The target is a SPOR domain-containing protein from Bacteroidota.

Target sequence: MLLDAMATGALEGELAYKAKLDSLVAKFPTTPEGQRAAEITDFLRKEKPEIRIAEDTRIAEEIYIADTLQPHYVIIIASNPNANMNQMVFDIINHNLDQYPDRSYRTEGAAIDAGYLLITVGPFEKTADAVAWYRSFNPEQVVREAATAGLTVYLISRDNLQQFREDKNTDRYAIFHSKAYPNLR

Starting minibinder sequence: MFVYMFIVEELPDGSFFVQIVGVDPSDEEKLREKLERLRKQGKNYFYLSIPASRENAEKAAEKVKRFFEQGGSEDSEEVKEAIAEIRESAR

Predicted starting complex, target first:
Amino acid sequence: MLLDAMATGALEGELAYKAKLDSLVAKFPTTPEGQRAAEITDFLRKEKPEIRIAEDTRIAEEIYIADTLQPHYVIIIASNPNANMNQMVFDIINHNLDQYPDRSYRTEGAAIDAGYLLITVGPFEKTADAVAWYRSFNPEQVVREAATAGLTVYLISRDNLQQFREDKNTDRYAIFHSKAYPNLR
Amino acid sequence: MFVYMFIVEELPDGSFFVQIVGVDPSDEEKLREKLERLRKQGKNYFYLSIPASRENAEKAAEKVKRFFEQGGSEDSEEVKEAIAEIRESAR
Repeated sequence: MLLDAMATGALEGELAYKAKLDSLVAKFPTTPEGQRAAEITDFLRKEKPEIRIAEDTRIAEEIYIADTLQPHYVIIIASNPNANMNQMVFDIINHNLDQYPDRSYRTEGAAIDAGYLLITVGPFEKTADAVAWYRSFNPEQVVREAATAGLTVYLISRDNLQQFREDKNTDRYAIFHSKAYPNLR
Repeated sequence: MFVYMFIVEELPDGSFFVQIVGVDPSDEEKLREKLERLRKQGKNYFYLSIPASRENAEKAAEKVKRFFEQGGSEDSEEVKEAIAEIRESAR
């Protein structure tokens, strides 16, 4: 009991300590104190996976909202920023013209300054349509050089897509996605 | 010879759906042939290709989108003027 409470308090204390350091960095980024705080907070996050995961889980819960009623998109993230984005967008447009000739899903791509490519498909007015598209989409069959591009596919609501464009952290969205859409497998 | 292809579809409610894609000549030919086939099947598609920088193509796409959303037809004088302006500004 006491040992478990002490261990839990230690992690929560480190998270609170890091939050104070992060606040110091945000308020005084160019001062010696702010620069030292940045070094410590980077070290804590880099060297302690449990802090990184706990922090990212908390942030994801704060910034992303589960809402199955608004329009959705499918996002396709290419971890290789040197992949041929125009060719991938073309392949997906071609796929949609072949498989969904009576639907109008917009395919757009952008390079993200965090070091990946983001392709969006949608909007899907109904979440069920986005789920159907997601389940039927096989990147290896549709996209040339899909394996080299390093593709990961997610569902996302319109509001969360806007939030994701600001956050840009794919690991945080992956945490949210796994909880918000548990039956997609 | 990298170009930006604009794909415009008129939806049943009379609105327009516009997307752009940067293509090489092989992909452009394939997409053009597919769109022409769909048009012969009764789908309301048209397209254009312009040589442009990525920045100018994105600006041009926004003009095409707004003009079709306002005008509603590929045959309208407003759309023809918009296309001419886009070609002029795409250099």

All structures and binding effects described here are computed predictions, and none is an experimental finding.

The first mutant, E69D, is predicted to bind the target more tightly than the starting design. E69, in the binder's second helix, has no steady target contact, whereas the shorter D69 lies near the like charge of target E108. Meanwhile, binder K65 is no longer close to target R106. Relief of that repulsion may help, but exchanging one like-charge pair for another does not clearly explain the gain. E69D becomes the parent, the best design so far and the one on which the next mutant is built.

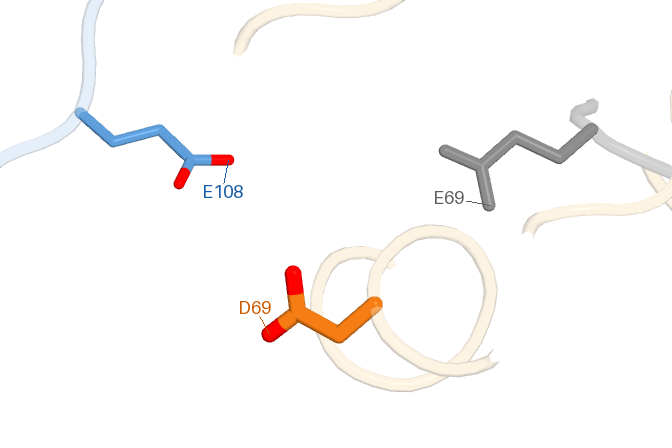
E69D near target E108, with the old binder laid onto the new pose, the old side chain in gray, the new one in orange and the target residue in blue. Here and below, any dashes link polar atoms that lie close in one sampled model; the text follows the consensus of the predictions, so the two can differ.

The L35N/L38P mutant is expected to associate far less readily than the parent. Both leucines belong to the binder's first helix and rest against target L97, and without them no reliable binding arrangement emerges. Asparagine brings a polar amide to a hydrophobic contact, and proline tends to disrupt a helix, so either could be responsible. The pair is discarded.

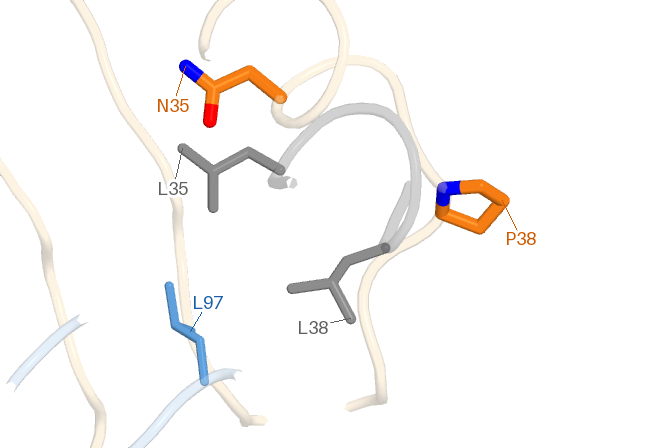
L35N/L38P beside target L97, with the mutant laid onto the parent's pose.

The complex formed with L35F alone is likely far looser than the parent's. Phenylalanine preserves the hydrophobic character of the leucine that meets target L97, yet the binder can no longer be placed with confidence. The larger, rigid ring may not fit the available space. The parent stands.

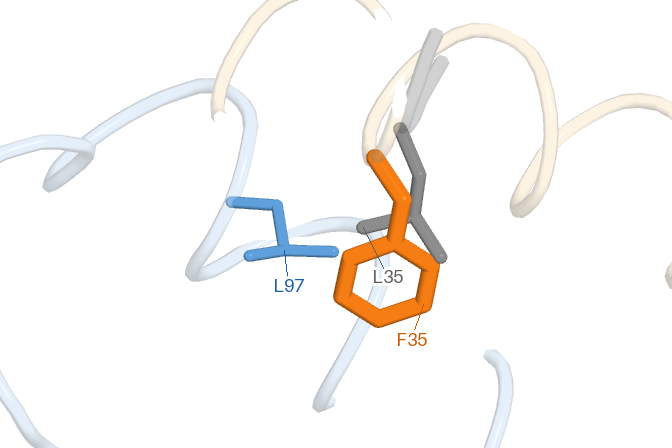
L35F beside target L97.

Under L35A, the interface is predicted to become much weaker. Alanine offers only a methyl group where leucine reaches target L97, and the binding mode is again uncertain. Since both a larger and a smaller side chain fare badly, position 35 appears to need leucine's size and shape, whether for the contact itself or to support the binder's fold. L35 stays.

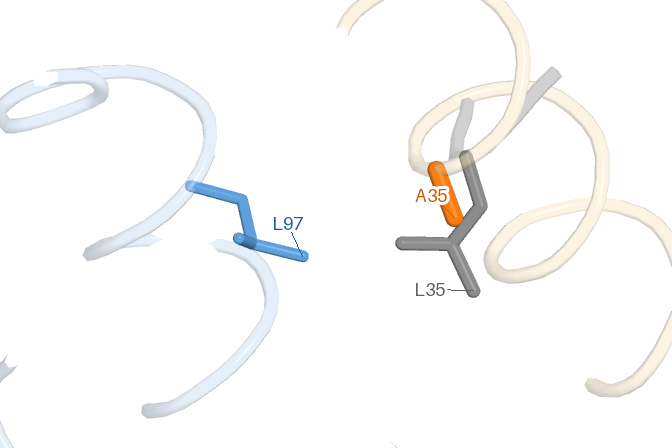
L35A beside target L97.

Computationally, the binder carrying F17M/D27N binds more favorably than the parent. In the second strand, flexible M17 covers the same target residues as the phenylalanine: S104, Y105 and R106. In the first helix, N27 gives up the aspartate's salt bridge to target R144, gains a hydrogen bond to target Q87 and remains against target F90. Binder R54 also acquires a hydrogen bond to the backbone of target G109. The new bonds may outweigh the lost ion pair, though neither mutation can be credited alone. Both are carried forward.

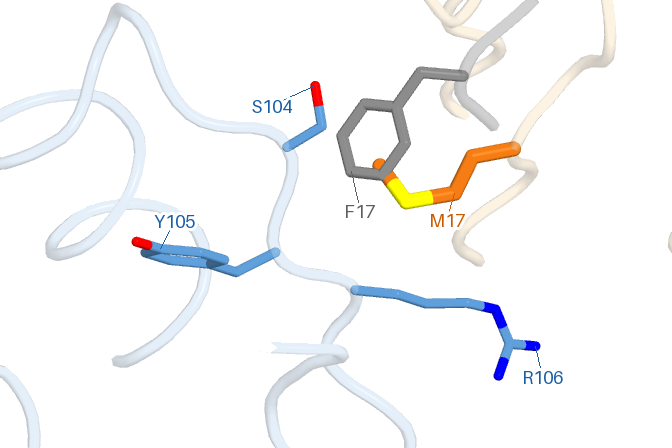
F17M with target S104, Y105 and R106.

Modelling E9Q/P51K suggests better binding to the target. E9, in the first strand, hydrogen-bonds to target S104; Q9 lies against that serine and bonds to the backbone of target R103. Unlike a carboxylate, an amide can donate a hydrogen bond, which may suit this loop. Position 51, in the third strand, has no steady target contact before or after, though an indirect effect is possible. Elsewhere, binder I7 meets target I93 and binder Y45 bonds to the backbone of target P101, while binder F2, M17 and V23 lose their packing against target N86, Y105 and F90, respectively. The double mutant becomes the parent.

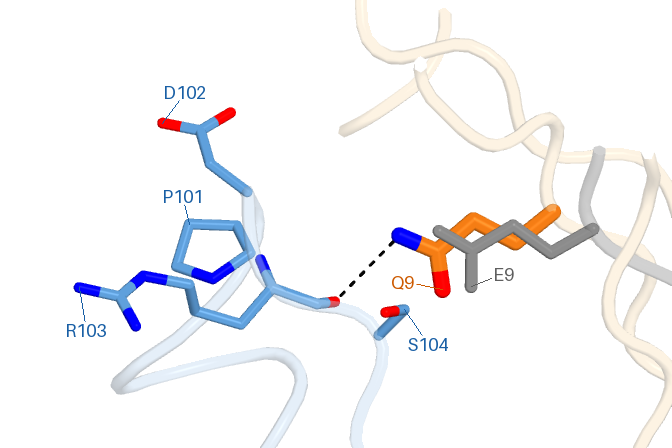
E9Q with the target loop from P101 to S104.

With L11A, the binder is predicted to hold the target about as tightly as the parent does. Leucine and alanine at this first-strand position both merely graze target S104, so the extra bulk seems to contribute little. Binder K34 loses its packing against target D98 at no evident cost. The mutation is not retained.

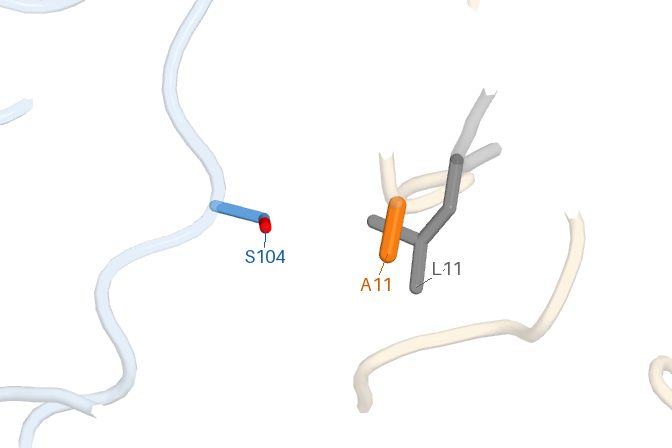
L11A near target S104.

The N27Y/L31W mutant is modelled as associating much less readily than the parent. In the first helix, Y27 stays against target F90 but forfeits the hydrogen bond to target Q87. Where L31 meets target F90, tryptophan also spreads over I93, N94 and L97 of the target helix. Among other shifts, binder I7 leaves target I93. Broader contact need not mean a better fit, and two large rings may crowd this surface. The parent is kept.

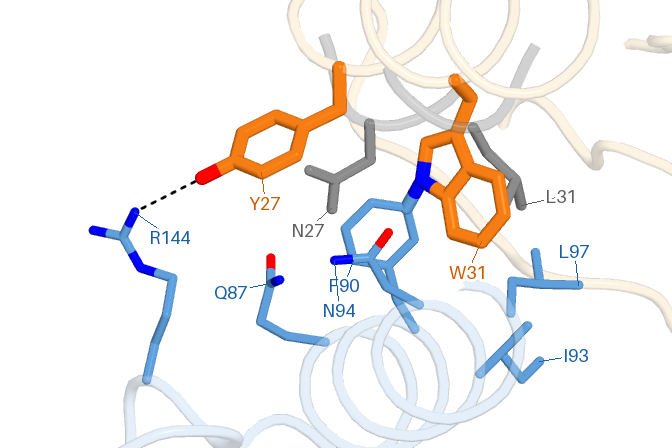
N27Y/L31W with target Q87, F90, I93, N94, L97 and R144.

The complex bearing I20L/V21I is likely looser than the parent's. In the second strand, I20 only brushes target V89 and I93, and L20 makes no lasting contact. I21 keeps the valine's contacts with target V89, F90 and I93 and adds target N86, while binder I7 loses target I93. The extra carbon may overfill a snug site, or leucine may support the strand less well than β-branched isoleucine. Neither mutation is adopted.

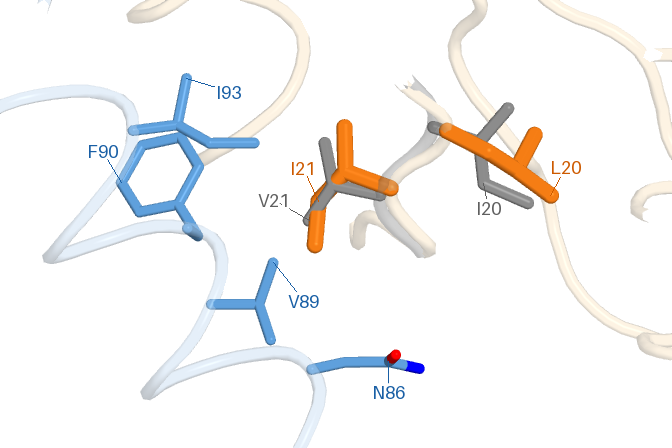
I20L/V21I with target N86, V89, F90 and I93.

Under Q19D/N27Y, the interface is expected to weaken greatly. In the parent, second-strand Q19 lies against target I93 and R106 and hydrogen-bonds to the backbone of target T107, while binder N27 bonds to target Q87. The mutant yields no dependable complex. Aspartate may be too short for the backbone bond and costly to bury beside an isoleucine, but the tyrosine may share the blame. Both are dropped.

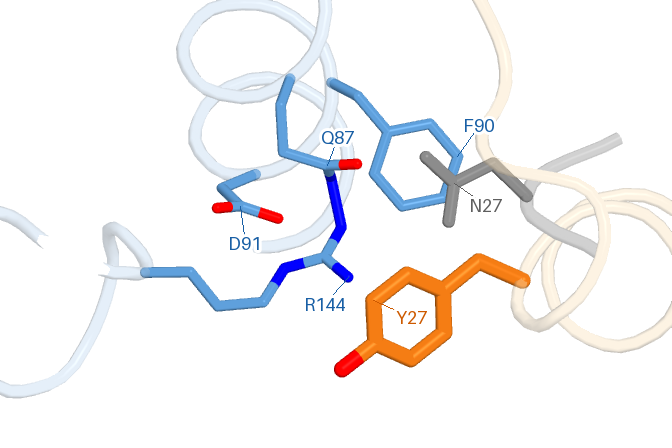
N27Y with target Q87, F90, D91 and R144.

In the calculations, the binder carrying N27D/K30I binds comparably to the parent. D27 trades the hydrogen bond to target Q87 for the original salt bridge to target R144. One helical turn along, I30 removes a positive charge near that arginine and settles against target F90. These changes look helpful, but the lost hydrogen bond and the separation of binder I7 from target I93 may offset them. The parent is unchanged.

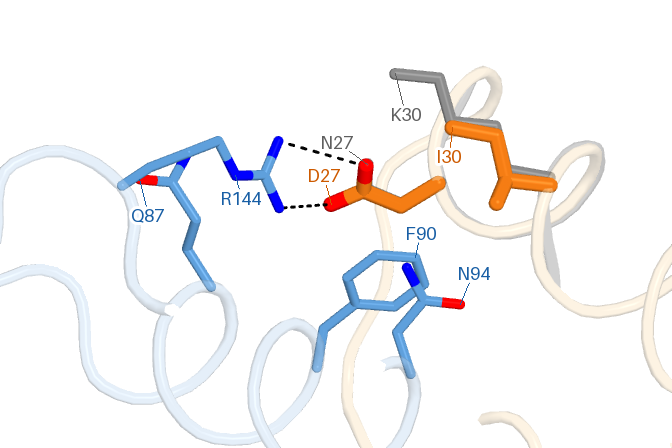
N27D/K30I with target Q87, F90, N94 and R144.

Modelling I20Y suggests essentially unchanged binding. Like isoleucine, the tyrosine only skims target V89 and I93, and it adds a glancing contact with target R106. Neighboring side chains on a strand point in opposite directions, so position 20 probably faces largely away from the surface that binder Q19 and V21 engage. I20 is kept.

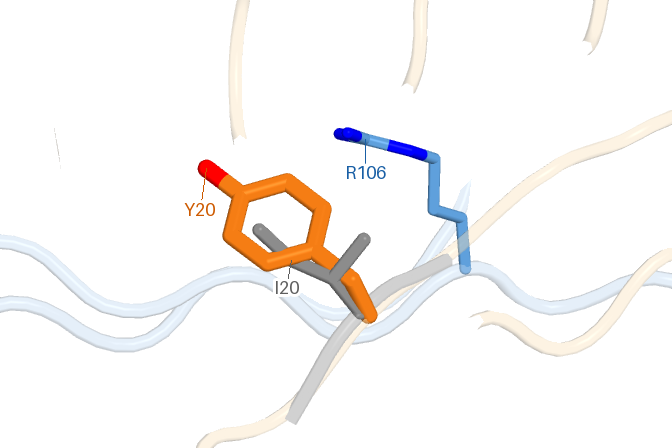
I20Y near target R106.

The V21F/K34H mutant is predicted to bind far more loosely than the parent. F21 still touches target F90 and I93 but loses target V89. In the first helix, H34 preserves the hydrogen bond to target N94, but this shorter, mostly neutral side chain lacks lysine's salt bridge to target D98. Binder L35 also parts from target L97. A poorly fitting ring and the missing ion pair are both plausible causes, and the mutant is set aside.

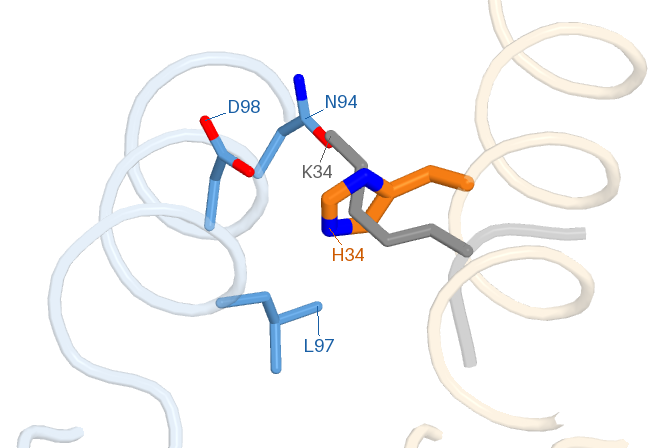
K34H with target N94, L97 and D98.

The Q9S/L31S mutant is expected to associate far less readily than the parent. No trustworthy placement of the binder is found, so only the old contacts offer clues. Serine is probably too short to reproduce the bond from Q9 to the backbone of target R103, and too small and polar to replace L31 against target F90. Neither mutation is carried forward.

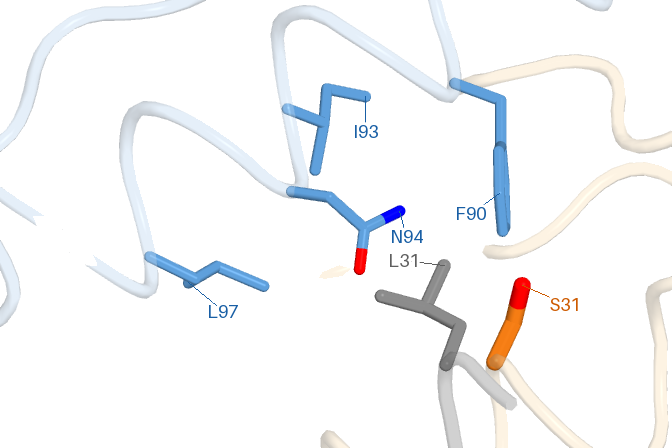
L31S with target F90, I93, N94 and L97, with the mutant laid onto the parent's pose.

The complex formed with L11T/N27W is likely about as tight as the parent's. T11, like leucine, scarcely reaches target S104. W27 replaces the hydrogen bond to target Q87 with packing and stays against target F90. The backbone of binder G22 gains a hydrogen bond to target N86, while binder I7 loses target I93. Position 27 can apparently accommodate a large ring, so bulk there is unlikely by itself to explain the two mutants containing N27Y. The parent remains.

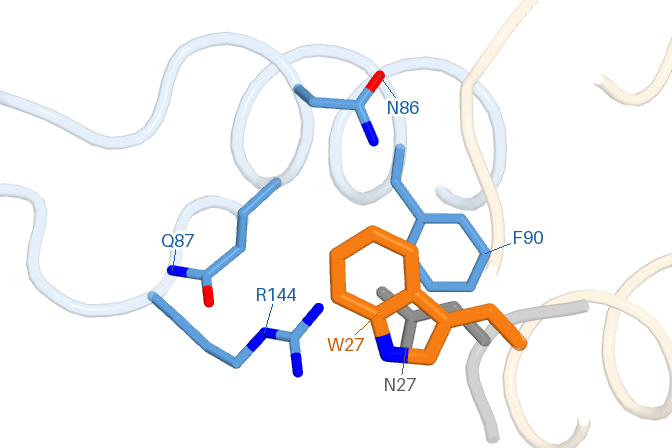
N27W with target N86, Q87, F90 and R144.

The best design overall carries E9Q/F17M/D27N/P51K/E69D. It is predicted to bind far better than the starting design, and its interface is modelled with confidence.

Final sequence: MFVYMFIVQELPDGSFMVQIVGVDPSNEEKLREKLERLRKQGKNYFYLSIKASRENAEKAAEKVKRFFDQGGSEDSEEVKEAIAEIRESAR

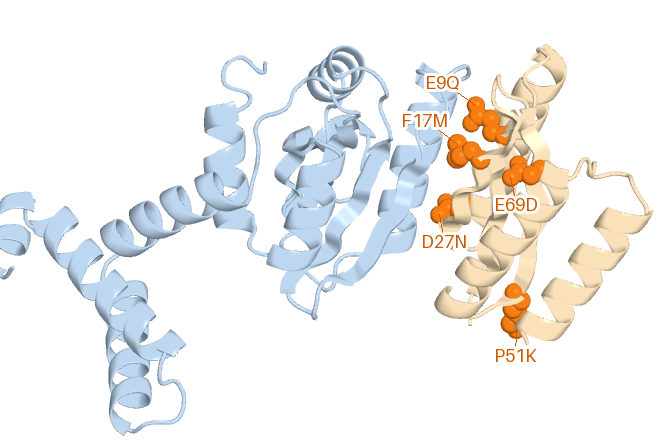
The final complex, with the target in pale blue, the binder in pale orange and the side chains that differ from the start as orange spheres.

The predictions favor a binder that covers the target's hydrophobic helical face with moderately sized aliphatic side chains: V21 against target V89, F90 and I93, L31 against target F90, and L35 and L38 against target L97. The evidence is clearest for leucine at position 35, the only one of these mutated alone. Polar contacts border this patch, with binder K34 engaging target N94 and D98, binder K43 pairing with target D102, and binder Q9, Q19 and Y45 bonding to the target backbone. Methionine at position 17 fits against target S104 and R106, although its benefit, like that of Q9, N27 and K51, is seen only in a double mutant. Aspartate is favored over glutamate at position 69 for reasons the contacts leave unclear.

Binder positions 11, 20 and 27 accept some substitutions with little predicted change. The changes to avoid are resizing L35 and, on the less direct evidence of double mutants, enlarging V21 or L31, putting polar residues or proline in place of the first helix's contacting leucines, and shortening Q9, Q19 or K34.